# Minibinder mutations against an EFTu-like domain protein

The target was translation elongation factor EFTu-like domain-containing protein.

Target sequence: MKEKEIGYVSKFFGQISVAAIEITAGKLNIGDTIHIKGHTTDFNAEIESMQVDHEPVDSVKKGDNIGVKVAHKTRRHDKVFKLVD

Starting binder sequence: DDDAEELLYLVSFTIWDILRGKTDITIEEVKEKVREFAKEYPSPEIDKAVESAMRKLDEADEILKKRQ

All structures and binding outcomes here were computed predictions, with no experiment behind them.

## Aromatic residues of helix 1

Round 1 changed binder phenylalanine 13 to isoleucine and arginine 20 to alanine. Phe13 had rested on target Val18, Gln51, Val68 and Lys69, while Arg20 had no lasting contact. The pair produced far weaker predicted binding than the starting design, which remained the reference, the best design so far. The variant could not be placed reliably on the target. Losing the ring was the likelier cause, though neither mutation was tested alone.

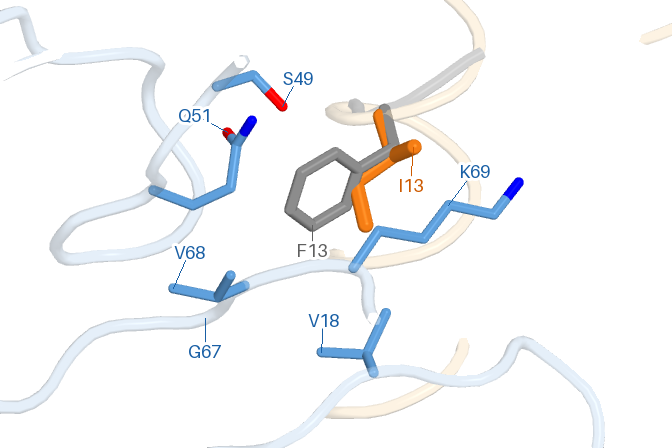
Binder phenylalanine 13 (gray) to isoleucine (orange), with target residues including Val18, Gln51, Val68 and Lys69 in blue. In every panel, a dashed line is a polar contact in that particular model; a bond that most other predictions lack is treated as absent in the text.

Round 2 changed binder tyrosine 9 to asparagine and serine 12 to glutamine. Tyr9 had lain against target Phe13, Val18, Gln51, His54 and Gly67, hydrogen bonding to the Gly67 backbone, and binder Ser12 had hydrogen bonded to target Gln51. On evaluation, this binder was predicted to bind far more weakly than the reference. No dependable binding mode emerged. A small polar asparagine probably could not cover this largely nonpolar patch, and glutamine may have added crowding.

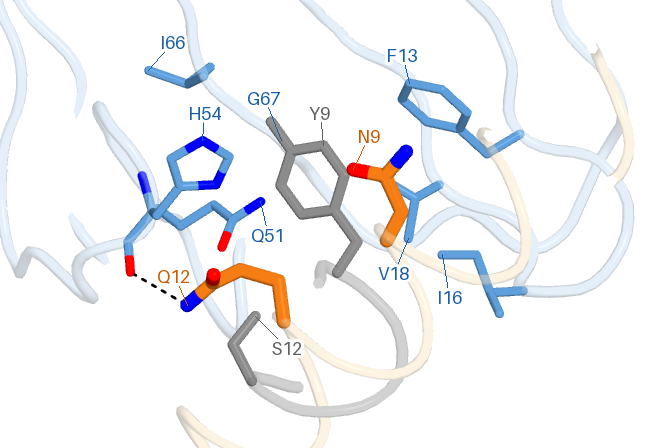
Binder tyrosine 9 to asparagine and serine 12 to glutamine, near target Phe13, Val18, Gln51 and His54.

Round 3 changed binder aspartate 2 to isoleucine and tyrosine 9 to phenylalanine, in that same patch. Asp2 had formed a salt bridge with target Lys11. By prediction, the pair probably impaired binding, and it was dropped. Binder Ile2 only grazed target Gln15, while binder Asp3 took over the salt bridge. Phe9 kept most of the ring's packing but lost target Gln51 and the hydrogen bond. Giving up the hydroxyl with no added surface may have hurt, although either mutation could have been responsible.

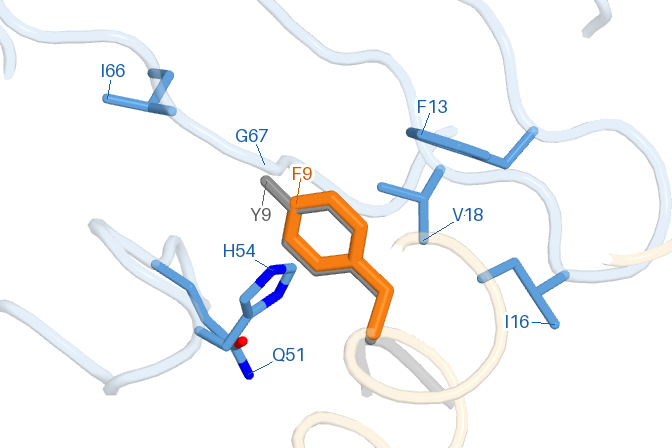
Binder tyrosine 9 to phenylalanine, near target Phe13, Val18, His54 and Gly67.

Round 4 changed binder tyrosine 9 to tryptophan, again replacing the side chain bonded to target Gly67. This left the modelled hold on the target tighter, and the variant became the reference. Trp9 lost that hydrogen bond but kept the packing and reached target Ile16 and Ile66. Binder Glu6 gained a hydrogen bond to the backbone of target Gln15, and the binder Ser12 backbone gained one to target Gln51. The larger ring's nonpolar coverage plausibly outweighed the lost bond.

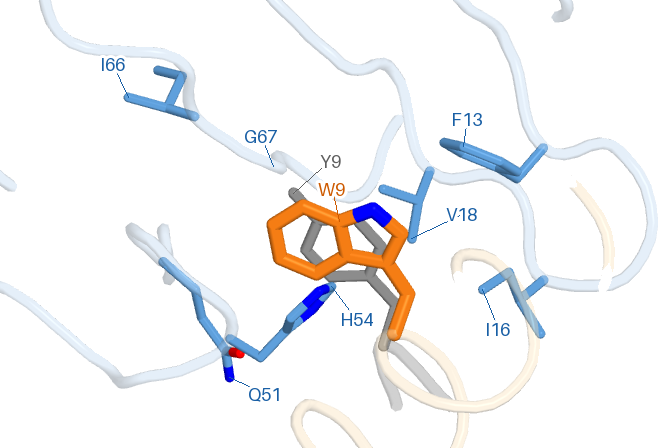
Binder tyrosine 9 to tryptophan, near target Phe13, Ile16, Val18 and Ile66.

Round 5 changed binder leucine 8 to lysine and tryptophan 16 to glutamate. The old residues had touched target His54 and Pro56, respectively. Relative to the reference, the pair greatly strengthened the predicted association, and both were carried forward. Those contacts survived, and Glu16 added hydrogen bonds to target Ser49 and Gln51. Binder Glu5 also hydrogen bonded to target His54, and binder Arg20 and Lys22 engaged target Glu48. A carboxylate seemed to suit this polar loop better than a bulky ring, but the lysine's share was not isolated.

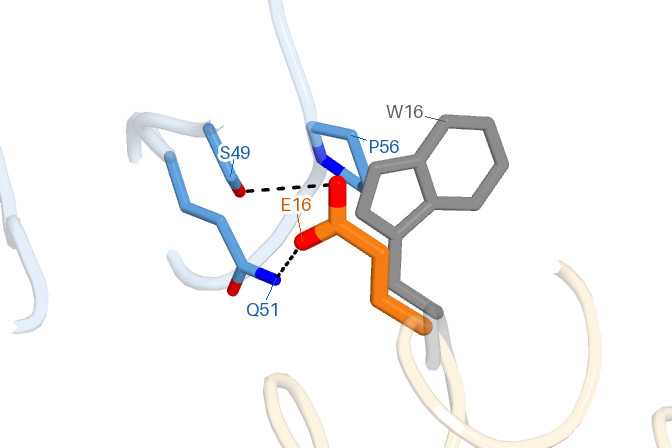
Binder tryptophan 16 to glutamate, near target Ser49, Gln51 and Pro56.

## Binder position 13 and the supporting helices

Round 6 changed binder leucine 10 to glycine and phenylalanine 13 to isoleucine. Leu10 had touched target Ile16, and the ring had covered target Val18, Gln51 and Gly67 through Lys69. The result was far weaker computed binding, and the reference stood. No trustworthy complex was obtained. Both mutations removed nonpolar surface, and glycine may also have loosened the helix.

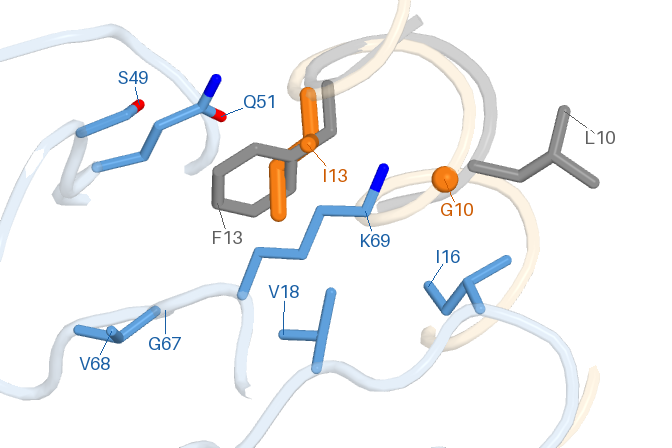
Binder leucine 10 to glycine and phenylalanine 13 to isoleucine, near target Ile16, Val18 and Val68.

Round 7 changed binder aspartate 61 to alanine, at a helix 3 site with no persistent target contact. When evaluated, this binder was expected to bind about as strongly as the reference, and it was not kept. Ala61 also stayed clear of the target, which probably explained the indifference.

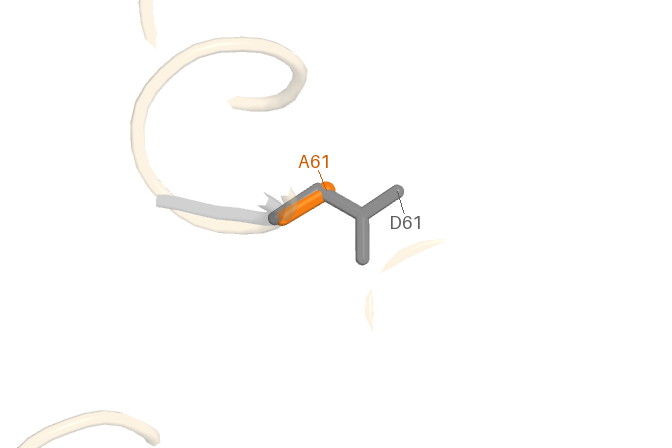
Binder aspartate 61 to alanine, with no target residue near enough to draw.

Round 8 changed binder phenylalanine 13 to glutamate and phenylalanine 37 to leucine. The first ring had lain on the target's strands, while the second, in helix 2, had only brushed target Gln15. The prediction was that the pair probably impaired binding severely, so it was discarded. The binder's placement was uncertain. A charge against target Val18 and Val68 would likely be costly, though Leu37 may have contributed.

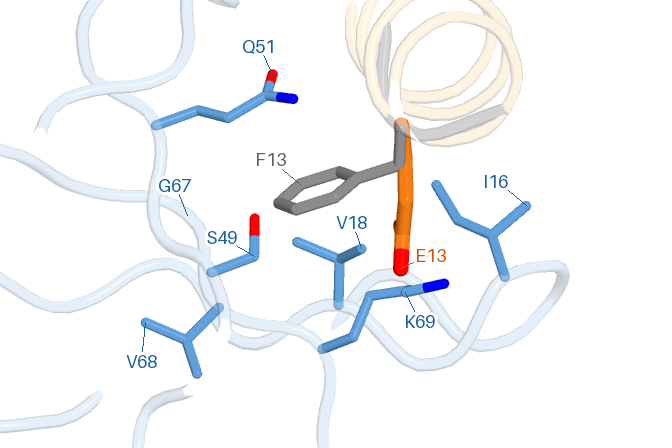
Binder phenylalanine 13 to glutamate, laid onto the earlier design's pose, near target Val18, Val68 and Lys69.

Round 9 changed only binder phenylalanine 13 to histidine, on the same strand surface. It left the predicted hold far looser than that of the reference. His13 still met target Val18, Gln51 and Lys69 but no longer Gly67 or Val68. This suggested that the site needed a ring as large and nonpolar as phenylalanine's.

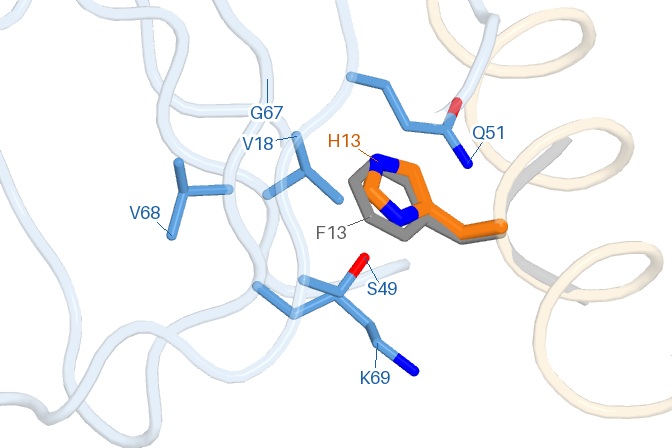
Binder phenylalanine 13 to histidine, near target Val18, Gln51, Gly67 and Val68.

Round 10 changed binder phenylalanine 37 to glutamine, at the site that skimmed target Gln15. Relative to the reference, this greatly weakened the modelled association. Gln37 made the same faint contact, while binder Glu6 lost target Gln15 and binder Glu5 lost its hydrogen bond to target His54. The residue's own contacts did not explain the result; Phe37 may have braced helix 1 from within the binder.

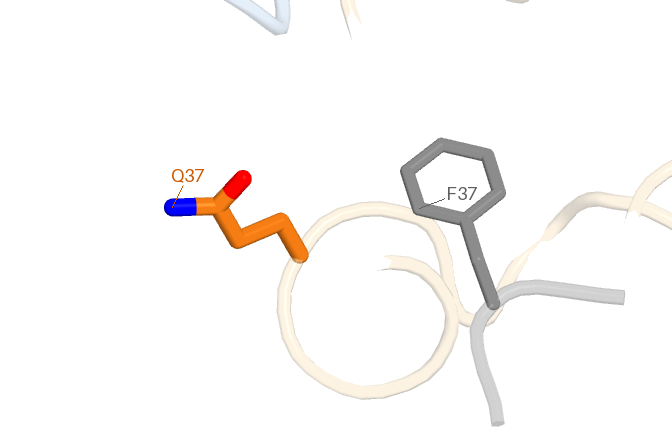
Binder phenylalanine 37 to glutamine, with the old binder laid onto the new pose and no target residue near enough to draw.

## Polar contacts and helix 3

Round 11 changed binder serine 12 to glycine. Ser12 had touched target His54 and hydrogen bonded to target Gln51 through both side chain and backbone. The mutation produced tighter predicted binding and gave a new reference. Gly12 kept only the backbone bond, while binder Trp9 regained contact with target Gln51 and Ile66. Links from binder Glu6 to target Gln15 and from binder Lys22 to target Glu48 disappeared. Removing the side chain may have let the helix settle closer.

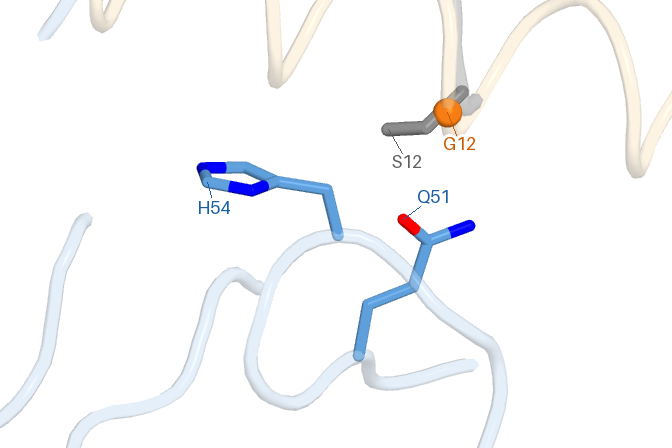
Binder serine 12 to glycine, near target Gln51 and His54.

Round 12 changed binder isoleucine 46 to valine, at a helix 3 position without sustained target contact. Once evaluated, this binder roughly matched the reference in predicted strength and was not retained. Val46 likewise stayed off the target, and the fold presumably tolerated the slightly smaller residue.

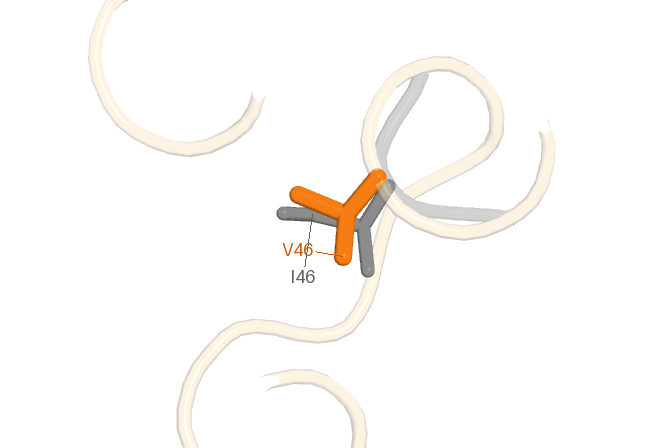
Binder isoleucine 46 to valine, with no target residue near enough to draw.

Round 13 changed binder glutamate 6 to aspartate. Glu6 had lain against target Phe13 and Ile16. As modelled, the mutation probably impaired binding a great deal, and it was dropped. Asp6 reached only target Phe13, and binder Phe13 lost target Val68. Since the charge was unchanged, glutamate's extra length or greater helix preference likely mattered.

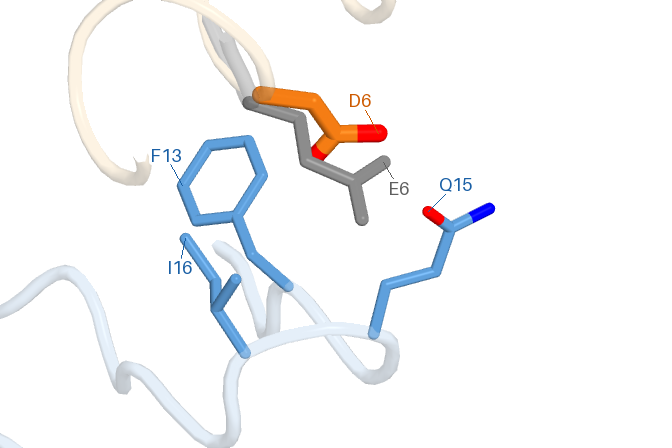
Binder glutamate 6 to aspartate, near target Phe13, Gln15 and Ile16.

Round 14 changed binder glutamate 16 to phenylalanine. Glu16 had hydrogen bonded to target Ser49 and Gln51 and leaned on target Pro56. The swap left the computed hold much looser than the reference's. Phe16 touched target Ser49 and Pro56 without hydrogen bonding, and binder Asp17 lost its salt bridge to target Lys69. Packing apparently could not replace polar bonds here.

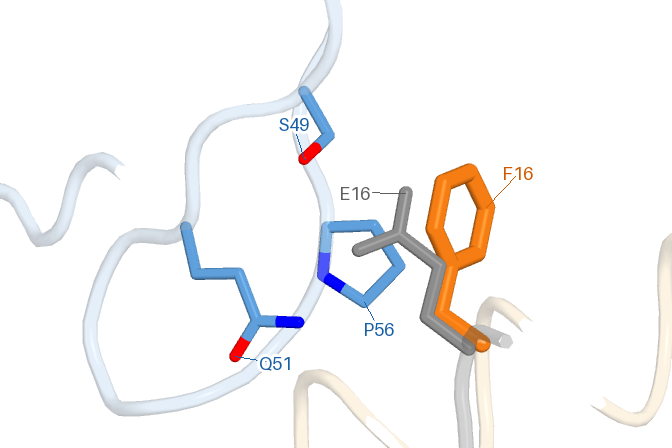
Binder glutamate 16 to phenylalanine, near target Ser49, Gln51 and Pro56.

Round 15 changed binder lysine 56 to tyrosine in helix 3, where Lys56 had formed a salt bridge with target Glu55. Against the reference, this weakened the predicted association. Tyr56 hydrogen bonded to Glu55 instead, and binder Glu5 traded target His54 for a salt bridge with target Lys11. A neutral hydroxyl was probably a poorer partner for the carboxylate than a positive charge.

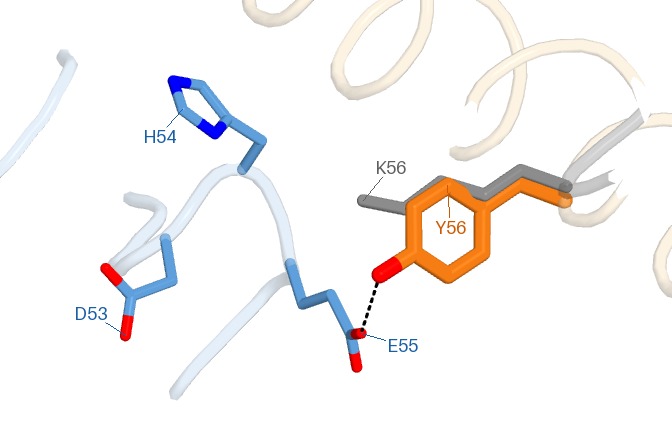
Binder lysine 56 to tyrosine, near target Asp53, His54 and Glu55.

Round 16 changed binder glutamate 16 to serine, replacing the partner of target Ser49, Gln51 and Pro56. What this produced was far weaker predicted binding, and the reference was unchanged. Ser16 made only glancing contact with target Gln51. Though polar, it seemed too short to bond to the loop.

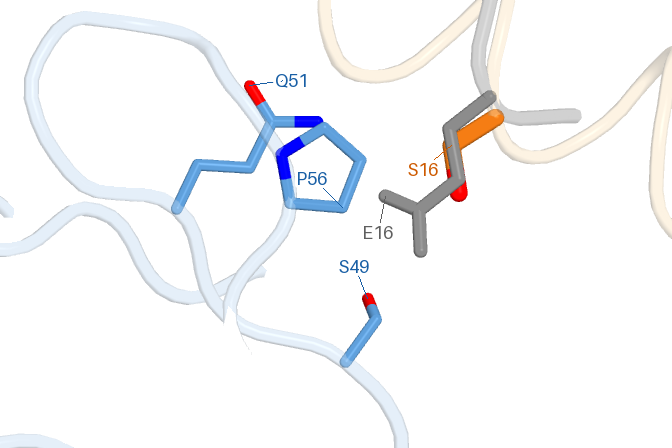
Binder glutamate 16 to serine, near target Ser49, Gln51 and Pro56.

## The whole interface

The best design came from round 11 and combined leucine 8 to lysine, tyrosine 9 to tryptophan, serine 12 to glycine and tryptophan 16 to glutamate. Its interface was confidently modelled, and its predicted binding was far stronger than the starting design's.

Final binder sequence: DDDAEELKWLVGFTIEDILRGKTDITIEEVKEKVREFAKEYPSPEIDKAVESAMRKLDEADEILKKRQ

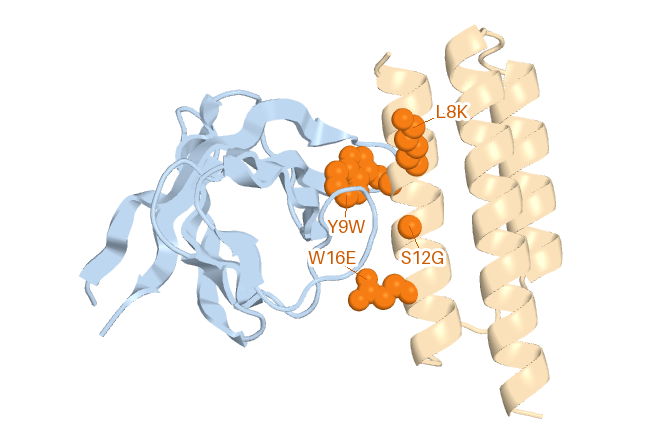
The final complex, with the target pale blue, the binder pale orange and side chains that differ from the start as orange spheres.

The predictions favored a binder whose first helix laid large nonpolar rings across the target's strands: tryptophan at position 9, over target Phe13, Val18 and Ile66, and phenylalanine at 13, over target Val18 and Gly67 through Lys69. Between them, glycine did better than serine at binder position 12. Glutamate was favored on both flanks, at binder position 6 against target Phe13 and Ile16, and at 16 for hydrogen bonds to target Ser49 and Gln51. Outside helix 1, they favored keeping binder Lys56 opposite target Glu55, and binder Phe37 despite its faint contact.

They disfavored smaller or polar replacements for the binder's central rings, shorter side chains at 6 or 16, an aromatic ring at 16, glutamine at 37 and a neutral tyrosine at 56.